Researcher: How does a nanobody grip a stretch of beta strands where greasy and aromatic side chains lie beside charged ones? That is the problem posed by Enhancer of rudimentary, from Mucoromycotina.

The target sequence is: MSFHTILLVQPTNGANRTYSDFETIAATLDHVASLFEQKLQRENPRSGQIQYRAEDLFRFIDSYKEFVALVFDQTTQAYLPRDKEWIKDRLLAHFSQQNSAPSKHHNQSQQRQQQNNRSQSGRRW

The starting nanobody is: EVQLLESGGGEVQPGGSLRLSCAASGFTYDDIAMSWYRQAPGKQREWVSVIPDDPFTFYAESVKGRFTISRDNAKNTLYLQMSSLRAEDTAVYYCAKITREDGKYYFYWGQGTLVTVKP

Modelled complex:
Amino acid sequence: MSFHTILLVQPTNGANRTYSDFETIAATLDHVASLFEQKLQRENPRSGQIQYRAEDLFRFIDSYKEFVALVFDQTTQAYLPRDKEWIKDRLLAHFSQQNSAPSKHHNQSQQRQQQNNRSQSGRRW
Amino acid sequence: EVQLLESGGGEVQPGGSLRLSCAASGFTYDDIAMSWYRQAPGKQREWVSVIPDDPFTFYAESVKGRFTISRDNAKNTLYLQMSSLRAEDTAVYYCAKITREDGKYYFYWGQGTLVTVKP
């Protein structure tokens, strides 16, 4: 498991911490975007497509009390805590790279994205 | 400052069991995760197990099914129950803790406890 990642998130409004794990950093980043996209879909339930800028996702992350990735590091052989700023930097790089492929790299249970919208066209990276 | 003190190491025969403990002391703001690591003579330190919170536990492939990590938050103590021990489990075992303090993350190490598996 070269980059096994444990994502810990906690909203400011008193909700409990939640934990998820992923085999790769890429899968983790897809899940982070999916959390925001689910929020937007709940707020716009009749919309078939969601558009947002990177700064919108970053504000969503900043709104959390805790938002940390424990990423396994091969050099130190330890899980290293990666903060919100690290996650934002990796998100920007990750979605810029996705322009070369149409696939979705989100958590598949949360990636039942709109069948009529198979691209990440709503993400402005 | 957080201090971590491991105990419970010792000599055991192959197939045997040991329970390691790690007492955490000192004040911390927020507990992110606790972990066990080990270092065999002449080898690089390696991860064994991590517990961010019960029941979320993760294990290195080499110890899955034989080792169980747990914690008692009331006692501020981390445990590692080791069973079906093998010669390759011989190592110094280290407790580690990740905290968030004043918006920053810190990583603390214990001093280690020696586990020797001998024929």
């Amino acid at each position: 498991m070269s980059f096994h990642t444990i994502l810990l998130v906690q909203p400011t409004n008193g909700a409990n911490r939640t934990y998820s794990d992923f085999e790769t950093i890429a899968a983790t980043l897809d899940h982070v975007a999916s959390l925001f996209e689910q929020k937007l879909q709940r707020e716009n339930p009749r919309s078939g497509q969601i558009q947002y800028r990177a700064e919108d996702l970053f504000r969503f992350i900043d709104s959390y009390k805790e938002f940390v990735a424990l990423v396994f590091d091969q050099t130190t052989q330890a899980y290293l805590p990666r903060d919100k700023e690290w996650i934002k930097d990796r998100l920007l790089a990750h979605f810029s790279q996705q322009n070369s492929a149409p696939s979705k790299h989100h958590n598949q249970s949360q990636q039942r994205q709109q069948q009529n919208n198979r691209s990440q066209s709503g993400r402005r990276w | 400052e957080v201090q971590l003190l491991e105990s419970g190491g010792g000599e055991v025969q192959p197939g045997g069991s040991l329970r390691l403990s790690c007492a955490a002391s000192g004040f911390t703001y927020d507990d992110i995760a606790m972990s066990w690591y080990r270092q065999a003579p002449g080898k690089q330190r390696e991860w064994v197990s991590v517990i961010p919170d019960d029941p979320f536990t993760f294990y290195a492939e080499s110890v899955k099914g034989r080792f169980t990590i747990s914690r008692d938050n009331a006692k501020n103590t981390l445990y590692l129950q080791m069973s079906s021990l093998r010669a390759e489990d011989t190592a110094v075992y280290y407790c580690a803790k990740i905290t968030r303090e004043d918006g920053k993350y810190y990583f603390y190490w214990g001093q280690g406890t020696l586990v020797t598996v001998k024929p």

Modeller: It has to cover the nonpolar surface while leaving the charges either partners or water. Every structure and outcome here is predicted, not measured. Numbering is sequential along each chain, not by an antibody scheme. Each design is built on and compared with the best so far, the template.

Researcher: What happens with F56M+I98F?

Modeller: A large predicted loss. In the template, binder Phe56 in CDR2 rests against target Tyr19, and binder Ile98 in CDR3 against target Pro81. The variant has no reliable pose. Losing one ring or crowding in another could be responsible.

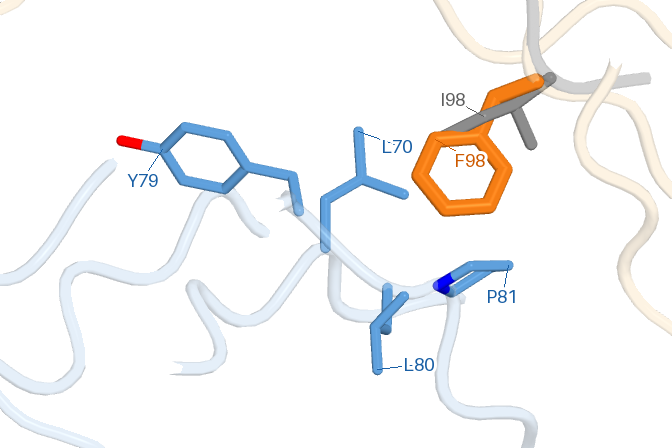
I98F overlaid on the template pose near target Tyr79 and Pro81, with the old side chain gray, the new one orange and target residues blue. Each close-up shows one of several predicted models, with close polar atoms joined by dashes; the description keeps to bonds found in a majority of the models.

Researcher: And D53S+R100Y?

Modeller: It ranks far worse. Binder Asp53 in CDR2 lies against target Tyr19, while binder Arg100 in CDR3 forms a salt bridge with target Glu66. Tyrosine cannot supply that charge, but the new placement is too uncertain to explain the result.

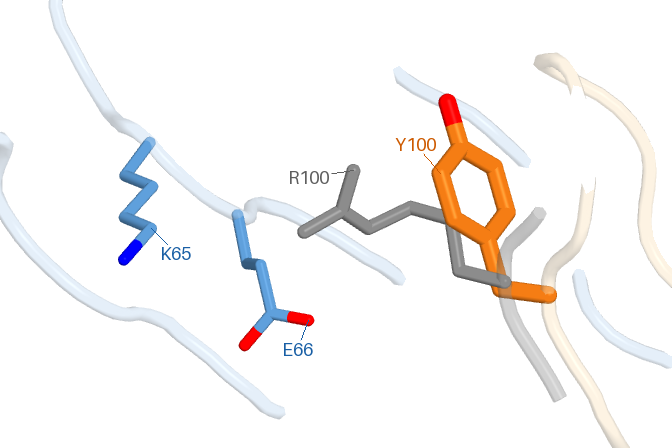
R100Y beside target Lys65 and Glu66.

Researcher: How does Y29F+F58H fare?

Modeller: It is a much poorer predicted binder, with no convincing placement. Binder Tyr29 in CDR1 has no steady target contact, whereas binder Phe58 in CDR2 covers target His4, Ile6 and Asp21. That makes the smaller, more polar histidine a suspect, though either change could matter.

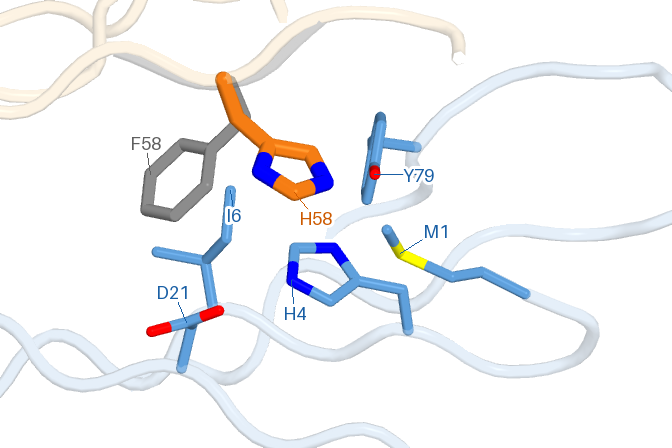
F58H overlaid on the template pose near target His4, Ile6 and Asp21.

Researcher: What about R100H+Y105H?

Modeller: This is expected to reduce affinity sharply. Both original CDR3 residues engage target Glu66, Arg100 by charge and Tyr105 by a hydrogen bond. The tyrosine also lies across target Val68, Pro81 and Asp83. Shorter, mostly neutral histidines may not manage these jobs, but no dependable pose emerges.

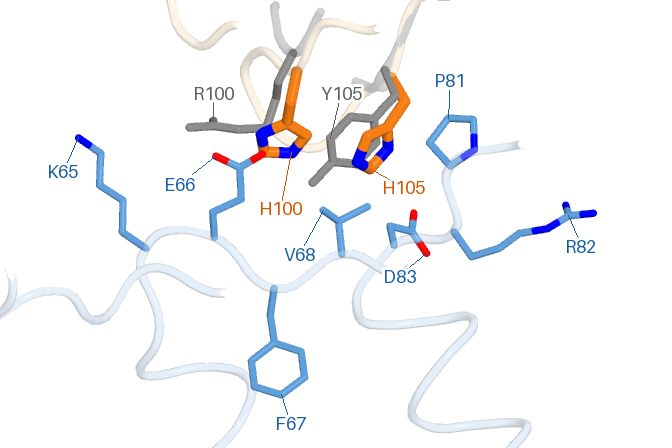
R100H+Y105H near target Glu66, Val68, Pro81 and Asp83.

Researcher: What does D30S+T99V do?

Modeller: It gives a predicted gain and becomes the template. Binder Asp30 in CDR1 pairs with target Arg17 but sits near the like charge of target Glu66. Serine hydrogen bonds to that arginine, plausibly removing the repulsion, and binder Ile32 now also touches Glu66. Binder position 99 in CDR3 has no steady target contact before or after, though valine could help indirectly.

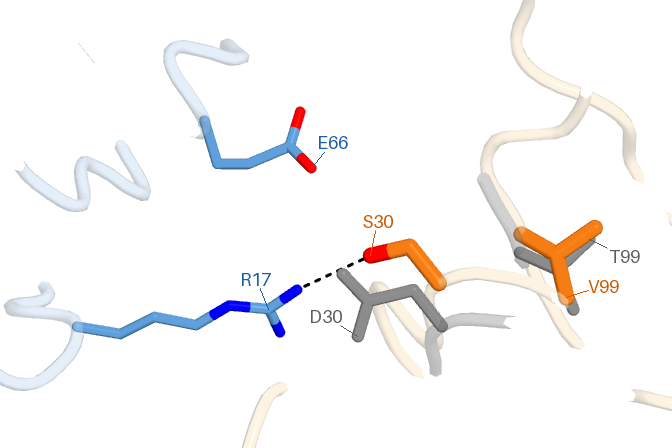
D30S+T99V with target Arg17 and Glu66.

Researcher: And F58D alone?

Modeller: A large predicted loss, leaving no trustworthy pose. Aspartate probably fails to cover target Ile6 as the ring does, and would bring negative charge close to target Asp21.

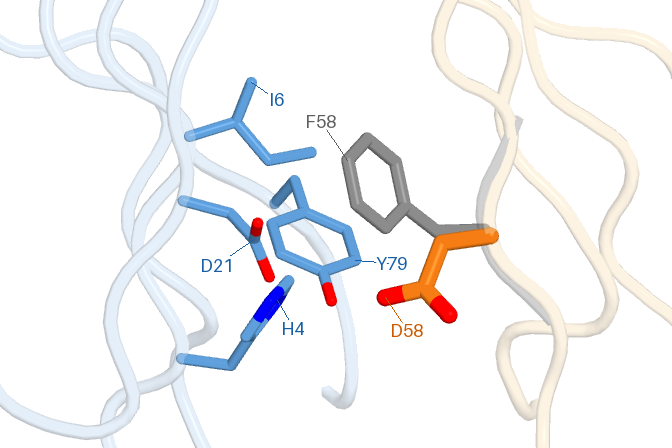
F58D overlaid on the template pose near target His4, Ile6 and Asp21.

Researcher: How about P52V+F58R?

Modeller: That design ranks worse. In CDR2, binder Val52 keeps proline's contact with target Tyr19 and adds target Ile6. Binder Arg58 hydrogen bonds to target His4 and forms a salt bridge with target Asp21, but gives up Ile6. The new polar bonds may not repay the lost aromatic packing, although valine's effect is not separated.

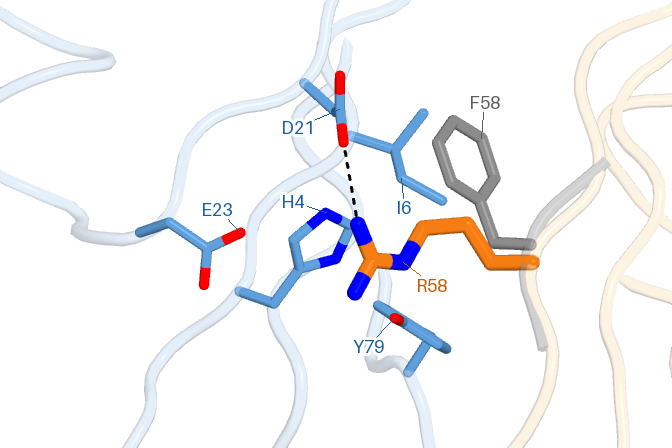
F58R beside target His4, Ile6 and Asp21.

Researcher: What comes of I32L?

Modeller: It is a far poorer predicted binder. Binder Ile32 in CDR1 touches target Glu66 and Leu70; leucine keeps Glu66 but trades Leu70 for target Leu8 and Val68. The two side chains are isomers, so shape appears to matter beyond greasiness.

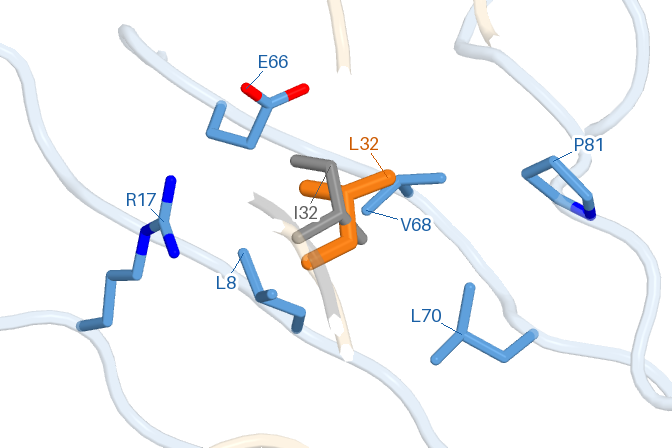
I32L among target Leu8, Glu66, Val68 and Leu70.

Researcher: And I32V+D53M?

Modeller: Affinity is expected to fall steeply. Binder Val32 loses isoleucine's packing and makes a backbone hydrogen bond to target Tyr19, which binder Met53 touches just as aspartate does. Contacts of binder Val50 with target Tyr79, and packing of binder Tyr105 against target Glu66, also disappear, suggesting a wider disturbance.

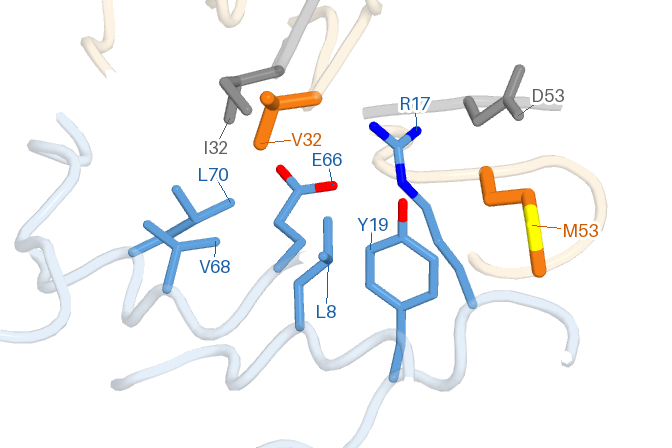
I32V+D53M near target Tyr19, Glu66 and Leu70.

Researcher: Where does D31H+F58S land?

Modeller: It ranks far worse and cannot be placed reliably. Binder Asp31 in CDR1 has a backbone hydrogen bond to target Arg17, which histidine might disturb. Serine removes the ring covering target His4 and Ile6, so this loss may share a cause with F58D.

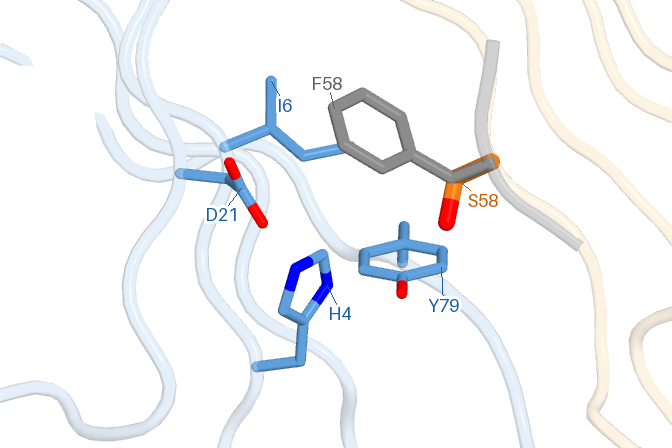
F58S overlaid on the template pose near target His4, Ile6 and Asp21.

Researcher: What about F107R?

Modeller: It is expected to enhance affinity, and it joins the template. Binder Phe107 in CDR3 only grazes target Tyr79 and Pro81, whereas arginine hydrogen bonds to the backbone of Tyr79. A long hydrogen-bond donor seems to suit this strand better than an underused ring.

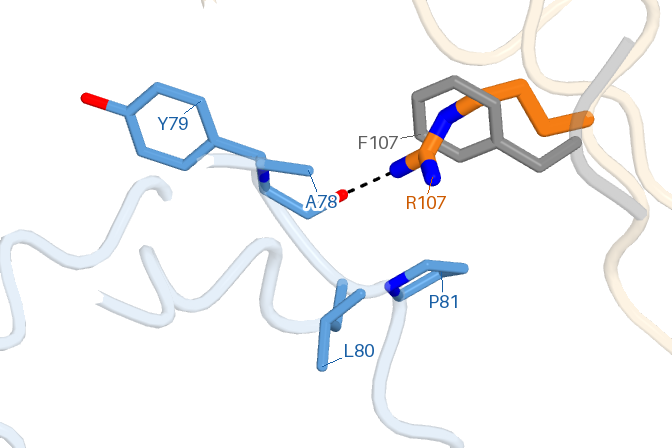
F107R beside target Tyr79 and Pro81.

Researcher: How does F58Y+Y105L compare?

Modeller: It is a poorer predicted binder. Binder Tyr58 keeps phenylalanine's contacts. Binder Leu105 still meets target Val68, Pro81 and Asp83, but neither touches nor hydrogen bonds to target Glu66, and binder Ile32 leaves target Leu70. Those losses are a plausible cause, though the added hydroxyl at 58 may also cost something.

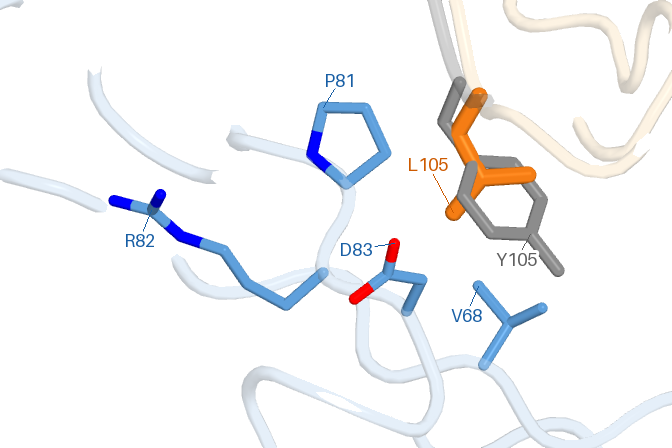
Y105L near target Val68, Pro81 and Asp83, with the template overlaid on the new pose.

Researcher: And R100Y+R107I?

Modeller: The predicted loss is large. Binder Tyr100 finds no steady contact to replace the salt bridge with target Glu66. Binder Ile107 touches target Pro81 but forfeits the bond to the Tyr79 backbone. Binder Ser30 also loses its bond to target Arg17, and binder Tyr105 lets go of Glu66, so the polar contacts may depend on one another.

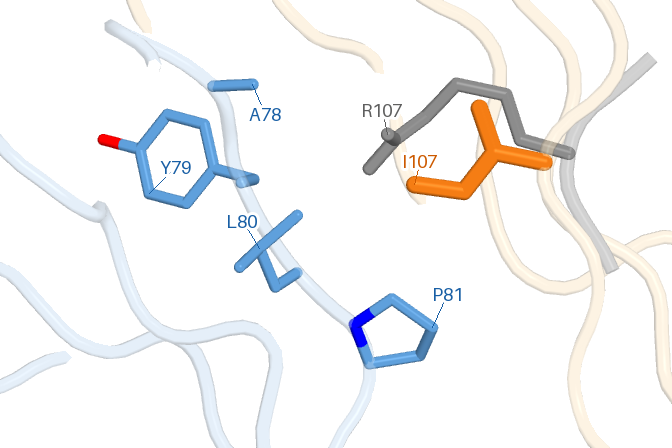
R107I beside target Tyr79 and Pro81.

Researcher: What happens with P52L+R100N?

Modeller: It ranks better, and both changes carry forward. In this template, binder Pro52 touches target Ile6 and Tyr19; leucine keeps both and reaches target Leu8. Binder Asn100 swaps the salt bridge with target Glu66 for a hydrogen bond, and binder Phe56 gains target Ser20. Fuller nonpolar packing may explain the gain, though neither change is isolated. Positive charge at 100 appears dispensable here.

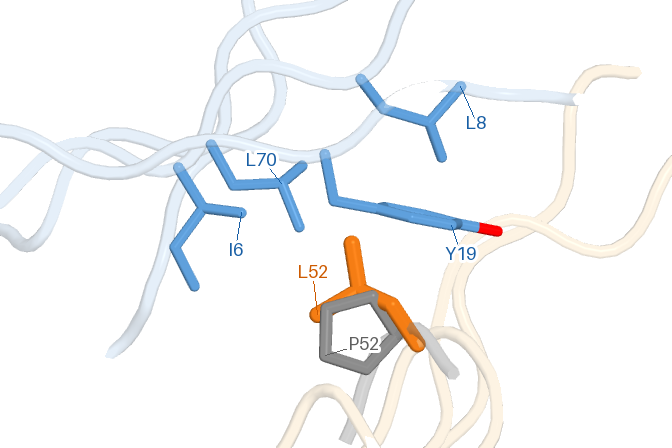
P52L among target Ile6, Leu8 and Tyr19.

Researcher: How about F56M+Y105E?

Modeller: It is a much poorer predicted binder, without a credible pose. Binder Phe56 spans target Ile6, Tyr19 and Ser20, which flexible methionine may cover less well. Glutamate at binder position 105 removes another ring and would put an acid near target Glu66 and Asp83, probably repelling them.

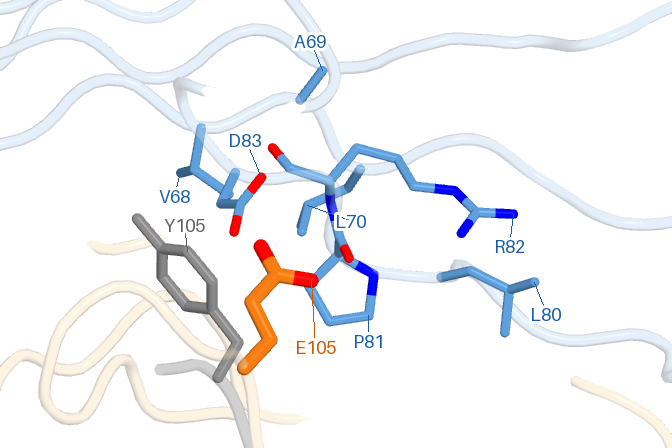
Y105E overlaid on the template pose near target Val68, Pro81 and Asp83.

Researcher: And Y105W?

Modeller: It ranks far worse, and the nanobody adopts a different pose. Binder Trp105 abandons tyrosine's site around target Glu66 and Pro81, instead hydrogen bonding to target Ser2 and touching target His4 and Phe72. The larger ring, lacking the hydroxyl, may not fit the original site.

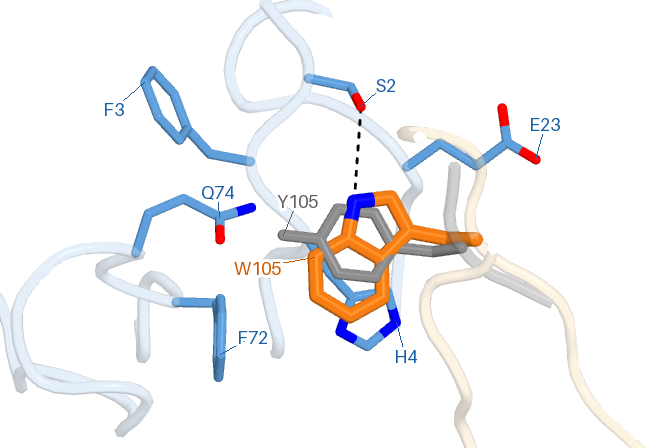
Y105W near target Ser2, His4 and Phe72, with the template overlaid on the new pose.

Researcher: Which design is best overall?

Modeller: The one carrying D30S+P52L+T99V+R100N+F107R. It ranks far better than the start, and its interface is confidently predicted.

Its sequence is: EVQLLESGGGEVQPGGSLRLSCAASGFTYSDIAMSWYRQAPGKQREWVSVILDDPFTFYAESVKGRFTISRDNAKNTLYLQMSSLRAEDTAVYYCAKIVNEDGKYYRYWGQGTLVTVKP

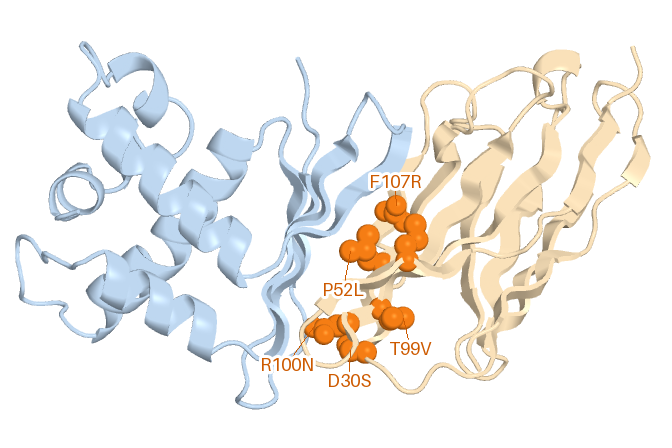
The whole final complex, with the target pale blue, the binder pale orange and side chains that differ from the start as orange spheres.

Researcher: What does this target want from a binder?

Modeller: The predictions favor nonpolar cover for target Ile6, Leu8 and Tyr19, supplied by binder Leu52, Phe56 and Phe58. They prefer isoleucine at binder position 32, against target Leu70, and tyrosine at 105, which both packs and hydrogen bonds to target Glu66. Binder Ile98 covers target Pro81, while framework Tyr37 and Trp47, never varied, cover target Ala78, Phe72 and Tyr79.

For polar contacts, they favor neutral binder Ser30 beside target Arg17, a partner for target Glu66 at binder position 100, such as asparagine alongside Leu52, and binder Arg107 reaching the target Tyr79 backbone. They disfavor binder Leu32, Asp58 and Trp105, each seen alone. Less certainly, since most such changes come in pairs, they argue against putting acids near the target's acids or removing the rings at binder positions 56, 58 and 105.